Interviewer: The target is the Hflx-type G domain of the GTPase HflX from Gluconacetobacter diazotrophicus.

Target sequence: LRVALVGYTNAGKSSLMRALTGSQVLVEDKLFATLDTTVRILQPETRPRILVSDTVGFIKQLPHDLVASFRSTLAEALEASLLLFVVDASDPTYESQLEVTRGVLREIGADAVPSRLVLNKMDRLDPAARAALRDKHPDAIMLSAHAPGDVSALRDTLIAFFEAEM

Starting minibinder: SRERRERILRKLEEFFREFERIFKERRRRIREAGGELSEEEKRAKLKQLAQQQENFAQLMLFAYRMLFA

The predicted pose of the binder on its target:
Amino acid sequence: LRVALVGYTNAGKSSLMRALTGSQVLVEDKLFATLDTTVRILQPETRPRILVSDTVGFIKQLPHDLVASFRSTLAEALEASLLLFVVDASDPTYESQLEVTRGVLREIGADAVPSRLVLNKMDRLDPAARAALRDKHPDAIMLSAHAPGDVSALRDTLIAFFEAEM
Amino acid sequence: SRERRERILRKLEEFFREFERIFKERRRRIREAGGELSEEEKRAKLKQLAQQQENFAQLMLFAYRMLFA
Repeated sequence: LRVALVGYTNAGKSSLMRALTGSQVLVEDKLFATLDTTVRILQPETRPRILVSDTVGFIKQLPHDLVASFRSTLAEALEASLLLFVVDASDPTYESQLEVTRGVLREIGADAVPSRLVLNKMDRLDPAARAALRDKHPDAIMLSAHAPGDVSALRDTLIAFFEAEM
Repeated sequence: SRERRERILRKLEEFFREFERIFKERRRRIREAGGELSEEEKRAKLKQLAQQQENFAQLMLFAYRMLFA
């Protein structure tokens, strides 16, 4: 069971990753040791474990001909996964950033993977702005990664998603 | 399953080797492009190719990490 956080580097993915997992590192893969990525375990630990990965910030300037030959293998690797699209809700360009991120995932064939929008940094918005975002994105998860209650609610959502998919 | 994960991992390893070969060949072609490219143009193309190779490696690592149990 796997969750991947996708989005721009300034969206708060690292803070959310730390809040969801603490310092529990499952495996550091030596095959690609020069790449700075890790897989961590959702905390408190579930049965079965839910693994959380922070994607390296972006995938651009891909060799499209090579990506085409890789798409089916990537789709197989992403089976039983959930993507969390993390954006900084206080950034006025967040919708543009989201569309760029969705476009990259379509290019690599990952657009069929289940996903949820995460509007992060809601603590920076006044109540009227928060209400407007809720109306615009009724299915989005709205949180501040620094609010333990919000993180706990996200954890419960992730668990419920995988229980329903099982 | 373990068998499914091992099959996918083998495919990823095969892609890794094939893509290393392809990028090596593309670098060679740029370096051996005679009078059609200036040295500045060769450097720019090699830099772009290096970025593409790194980005593709990140995509393969993403796929690899999504195989973890």

Designer: All structures and binding effects here are computed predictions, untested by experiment.

Interviewer: What do the binder mutations K11->R, F62->W and F68->V do?

Designer: The mutant ranks slightly higher and becomes the parent sequence. R11 keeps the salt bridge to target E76, while V68 gives up its predecessor's contacts. The larger W62 ring trades target L74 for F58 and L83, perhaps filling that hydrophobic pocket better.

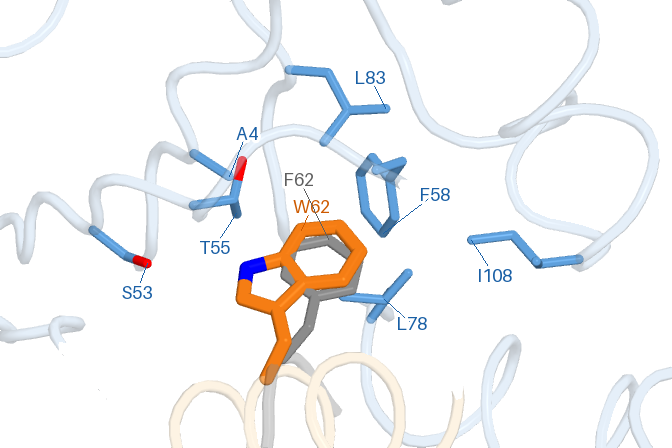
F62->W near target F58, L78 and L83, with the old side chain gray, the new one orange and target residues blue. The close-ups each come from a single predicted structure, whose polar contacts are dashed; the text goes by what most predictions agree on, which may be fewer bonds.

Interviewer: How about F19->W, F56->G and Q58->F?

Designer: They are predicted to be very harmful, and the mutant cannot be placed reliably on the target. In the parent sequence, F56 rests against target P63, L66, V67 and F70. Glycine removes that ring and tends to destabilize helices, making it a plausible cause among the three.

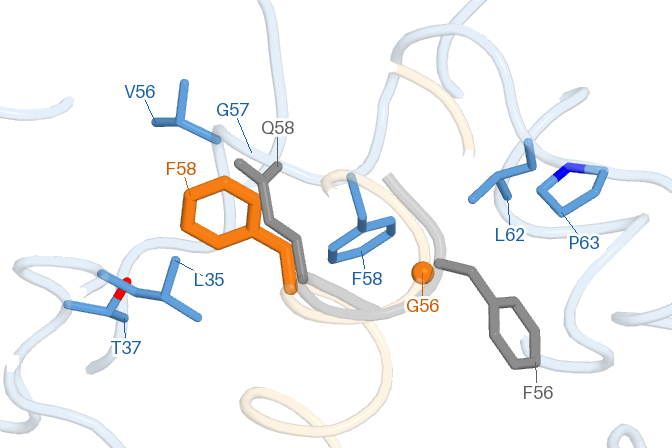
Q58->F and F56->G near target V56, G57 and P63.

Interviewer: And F15->S, W62->F and M66->Q?

Designer: That set is predicted to be neutral, so the parent sequence stays. S15 still touches target F70, and F62 occupies much the same pocket. Q66 adds hydrogen bonds to target S53 and S81, possibly offsetting losses such as binder R7's salt bridge to target E76.

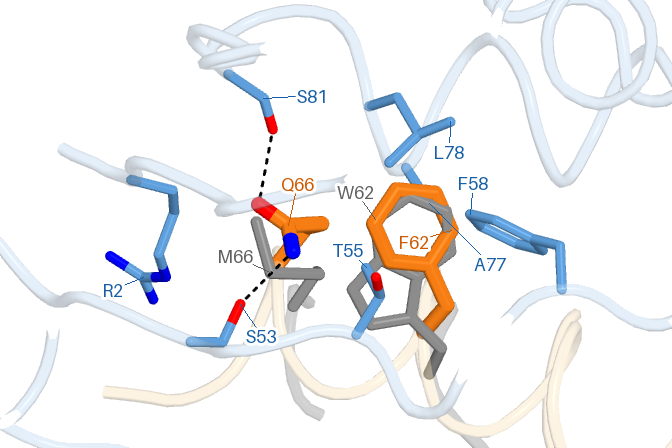
W62->F and M66->Q near target S53, L78 and S81.

Interviewer: What happens with F16->V, L61->F and L67->F?

Designer: This mutant scores slightly below the parent sequence. F61 extends to target D29, D36 and T37, V16 reaches target L31, and F67's backbone bonds to target R2. However, binder W62 loses target L83, and binder R5 approaches the like-charged R2, which may cancel the benefit.

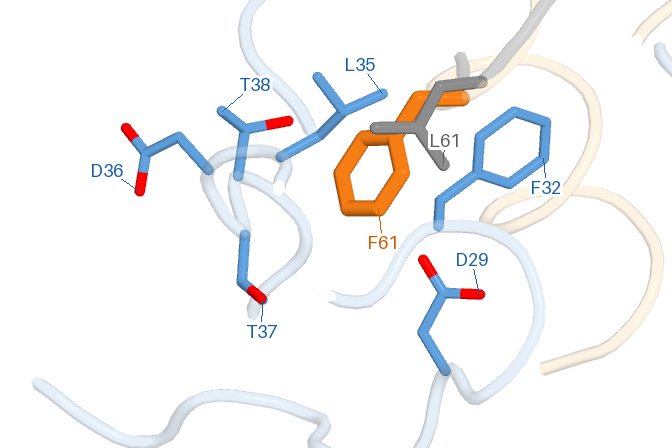
L61->F near target D29, F32, L35 and T37.

Interviewer: What about F15->H, M60->Q and R65->K?

Designer: Together they are predicted to be beneficial, and all are carried forward. H15 keeps a ring against target F70 and adds a hydrogen bond to target T73, so histidine may suit this boundary between oily and polar surface. Q60 retains the F70 contact, and K65 the hydrogen bond to target T37's backbone.

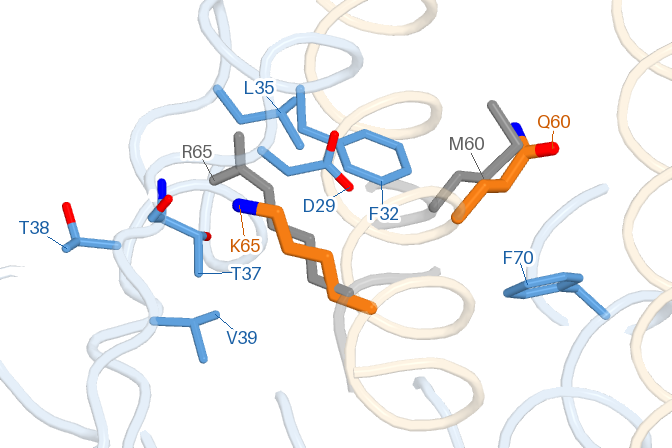
R65->K and M60->Q near target L35, T37 and F70.

Interviewer: How do Q48->H, N55->W and F56->V fare?

Designer: They rank far lower, with no trustworthy bound arrangement. Binder Q48 and N55 only graze the target in the parent sequence, whereas F56 covers the patch around target L66. Valine may be too short for that role, though the bulky tryptophan could also interfere.

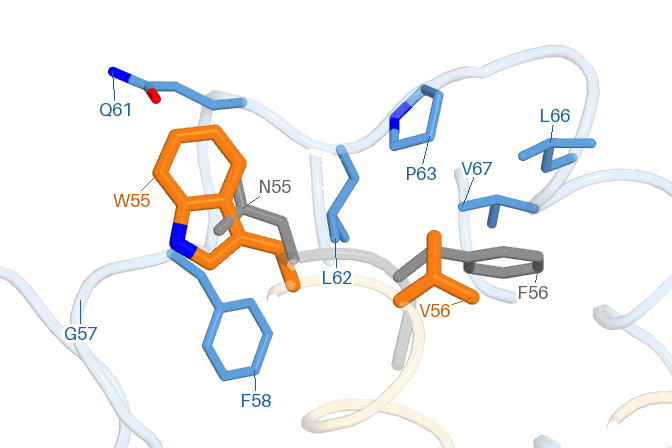
F56->V and N55->W near target Q61, P63 and L66.

Interviewer: Suppose the mutations are E14->R, Q60->M and W62->F.

Designer: That combination is predicted to be deleterious. Position 14 has no lasting target contact either way, and M60 adds target F32. The smaller F62 loses target L83, and binder R7 loses its salt bridge to target E76, which together may outweigh the gains.

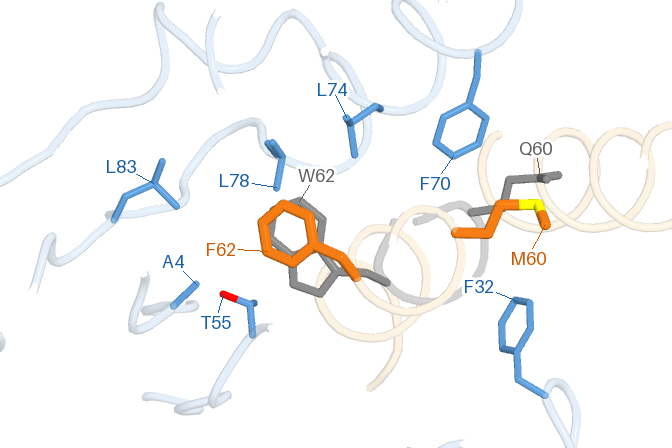
W62->F and Q60->M near target F32, F70 and L83.

Interviewer: And H15->F, W62->F and M66->Q?

Designer: The mutant scores far below the parent sequence, and its placement is uncertain. It removes the histidine that bonds to target T73 and the tryptophan that reaches target L83. Yet the same mutations at 62 and 66 are tolerated alongside S15 in the earlier parent sequence, so context seems to matter.

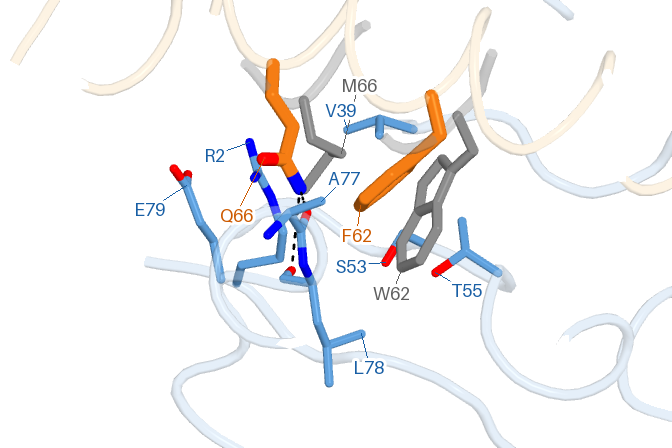
W62->F and M66->Q near target R2, S53 and L78, with the old binder laid onto the new pose.

Interviewer: What comes of W62->F, K65->Q and A69->P?

Designer: They are predicted to be harmless, but are not kept. F62 exchanges target L83 for A4 and F58. Q65 shifts from target L35 and T37 toward V39 and S53, its backbone bonding to target R2, while P69 stays peripheral. The new contacts may roughly replace the old.

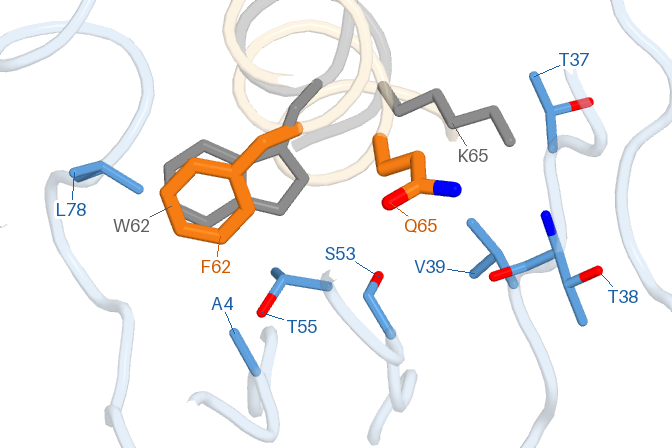
W62->F and K65->Q near target A4, V39 and S53.

Interviewer: How about H15->E, K65->R and A69->P?

Designer: These are predicted to be strongly deleterious, leaving no dependable model of the complex. Arginine at 65 and proline at 69 each appear in other designs without such a collapse, so suspicion falls on E15. It replaces the ring beside target F70 with a negative charge that would be costly to bury.

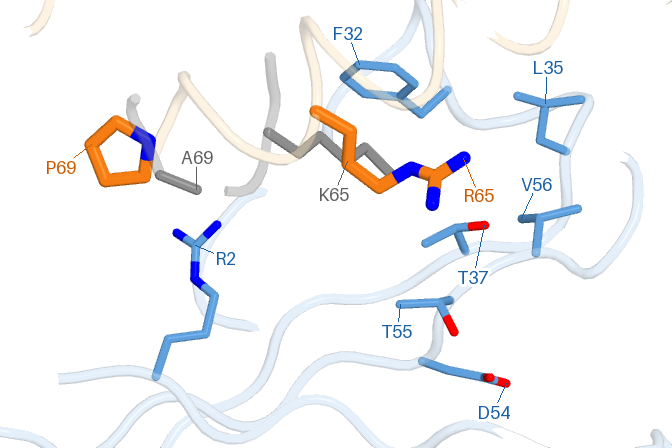
K65->R and A69->P near target R2, L35 and T37.

Interviewer: What do F16->K, E36->A and K47->A do?

Designer: The mutant ranks higher and becomes the parent sequence. Where F16 has no stable contact, K16 lies along target L31 and F32 and hydrogen bonds to L31's backbone. Lysine's oily stem and charged tip may suit this loop. Positions 36 and 47 have no steady target contact before or after, though the alanines could contribute indirectly.

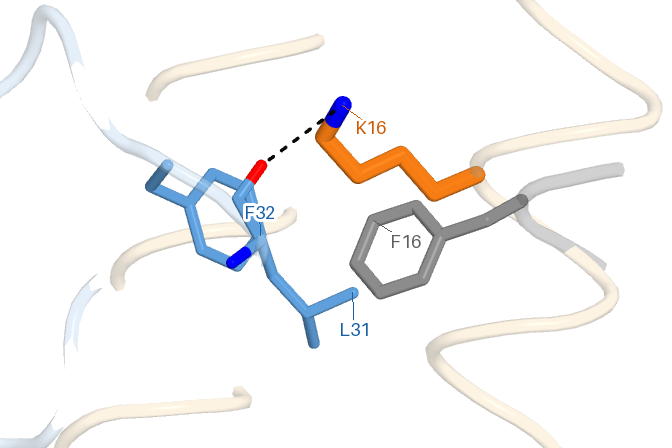
F16->K near target L31 and F32.

Interviewer: And K16->F, N55->G and F56->M?

Designer: They are predicted to be harmful. F16 loses the hydrogen bond to target L31's backbone, and G55 loses the one to target K60's backbone. M56 keeps target P63, L66 and V67 but misses F70. Any of these losses could contribute, as could glycine loosening the helix.

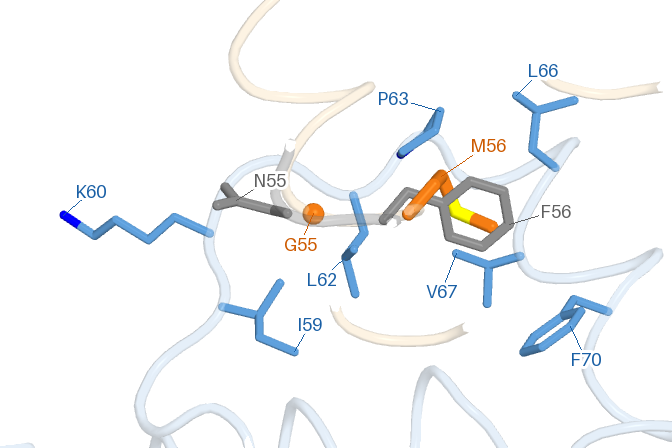
F56->M and N55->G near target K60, P63 and F70.

Interviewer: What if F56->M comes with W62->F and K65->R?

Designer: It probably ranks lower. M56 covers the same target residues as phenylalanine, and R65 gains a salt bridge to target D36. But F62 loses target A4, F58 and L83, and binder K16 releases target L31, so the new charge pair may not be enough compensation.

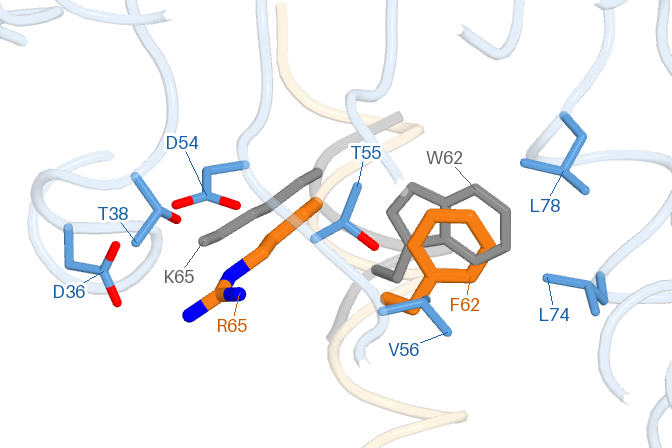
W62->F and K65->R near target D36, T38 and L78.

Interviewer: How do R11->K, F56->M and M66->Q compare?

Designer: They score about level with the parent sequence, which is retained. K11 keeps the salt bridge to target E76 but drops the hydrogen bond to target T73, and M56 loses target V67. Q66 again bonds to target S53 and S81, perhaps balancing those losses.

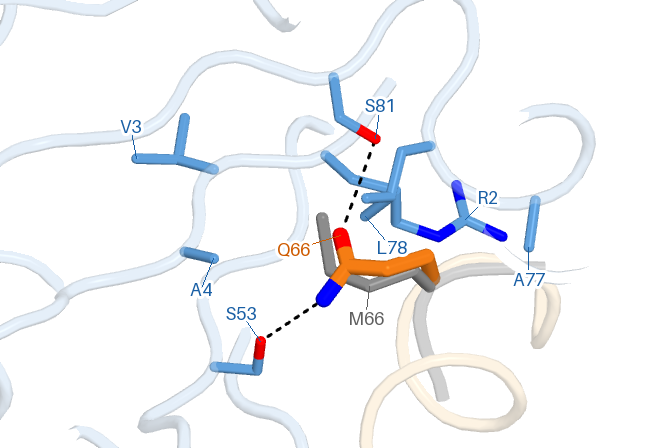
M66->Q near target R2, S53 and S81.

Interviewer: What about I22->L, L61->M and W62->T?

Designer: That mutant ranks far lower and has no reliable docked position. The mutations at 22 and 61 preserve hydrophobic character. The likelier cause is small, polar threonine replacing the ring that fills the pocket lined by target F58, L74, L78 and L83.

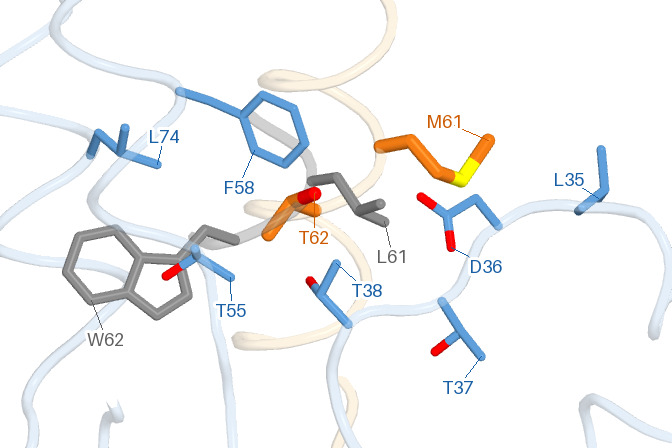
W62->T and L61->M near target L35, F58 and L74.

Interviewer: And F56->M, A57->Q and K65->Q?

Designer: The set is predicted to be neutral and is not adopted. M56 loses target L66 and V67, while Q57 only brushes target L35. Q65 replaces lysine's bonds to the backbone of target D36 and T38 with bonds to T37 and T55, suggesting that this region accepts different polar partners.

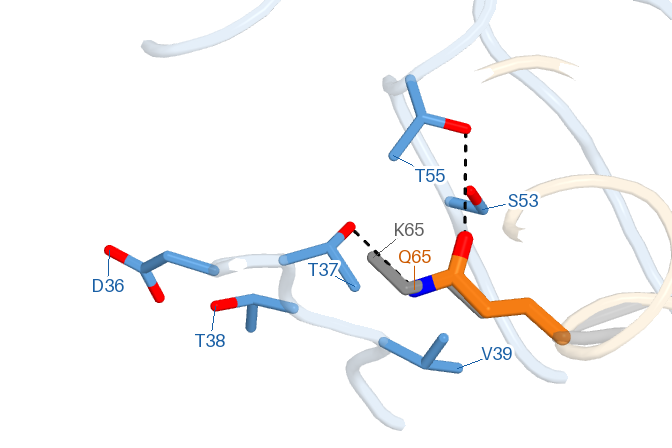
K65->Q near target T37, V39 and T55.

Interviewer: What happens with F56->M, K65->R and V68->Q?

Designer: This mutant probably scores below the parent sequence. M56 and R65 keep their predecessors' target partners, but Q68 loses the backbone hydrogen bond to target R2 and the contact with target V27. Binder K16 also leaves target L31, so a looser hold on that loop may be responsible.

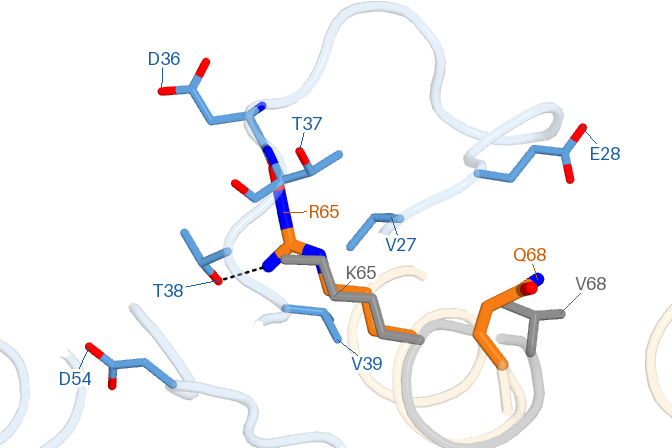
K65->R and V68->Q near target V27, D36 and T38.

Interviewer: Which design ranks highest overall?

Designer: The one carrying K11->R, F15->H, F16->K, E36->A, K47->A, M60->Q, F62->W, R65->K and F68->V. It scores far above the start, with moderate confidence in its predicted interface.

Final sequence: SRERRERILRRLEEHKREFERIFKERRRRIREAGGALSEEEKRAKLAQLAQQQENFAQLQLWAYKMLVA

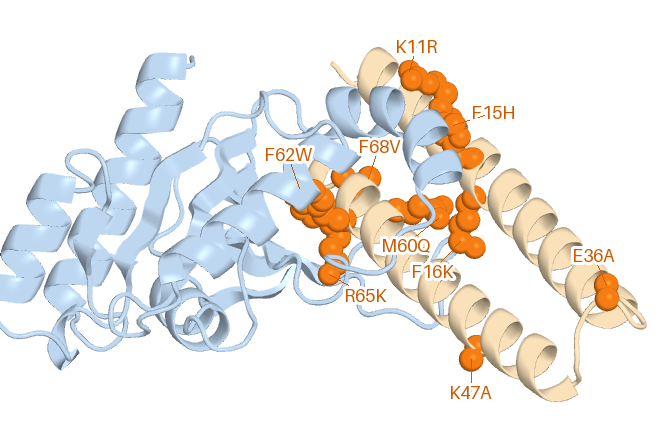
The final complex, with the target pale blue, the binder pale orange and side chains that differ from the start as orange spheres.

Interviewer: What does this target want from a binder?

Designer: The predictions favor a hydrophobic center with polar edges, though each position's role is inferred from grouped mutations. Binder position 62 needs a large aromatic for the pocket around target L78, with tryptophan preferred and phenylalanine sometimes tolerated. Position 56 needs hydrophobic bulk against target P63, L66 and F70, where methionine can sometimes replace phenylalanine. Binder L12, F19, I22, F23 and L59 extend that surface.

At the edges, the favored design pairs binder R4, R7, R11 and R26 with the acidic target residues E79, E76 and D65. It uses histidine at 15 to bond to target T73, lysine at 16 for the backbone of target L31, and a long polar side chain at 65 near target T37. The predictions argue against glycine or valine at 56, threonine at 62 and glutamate at 15.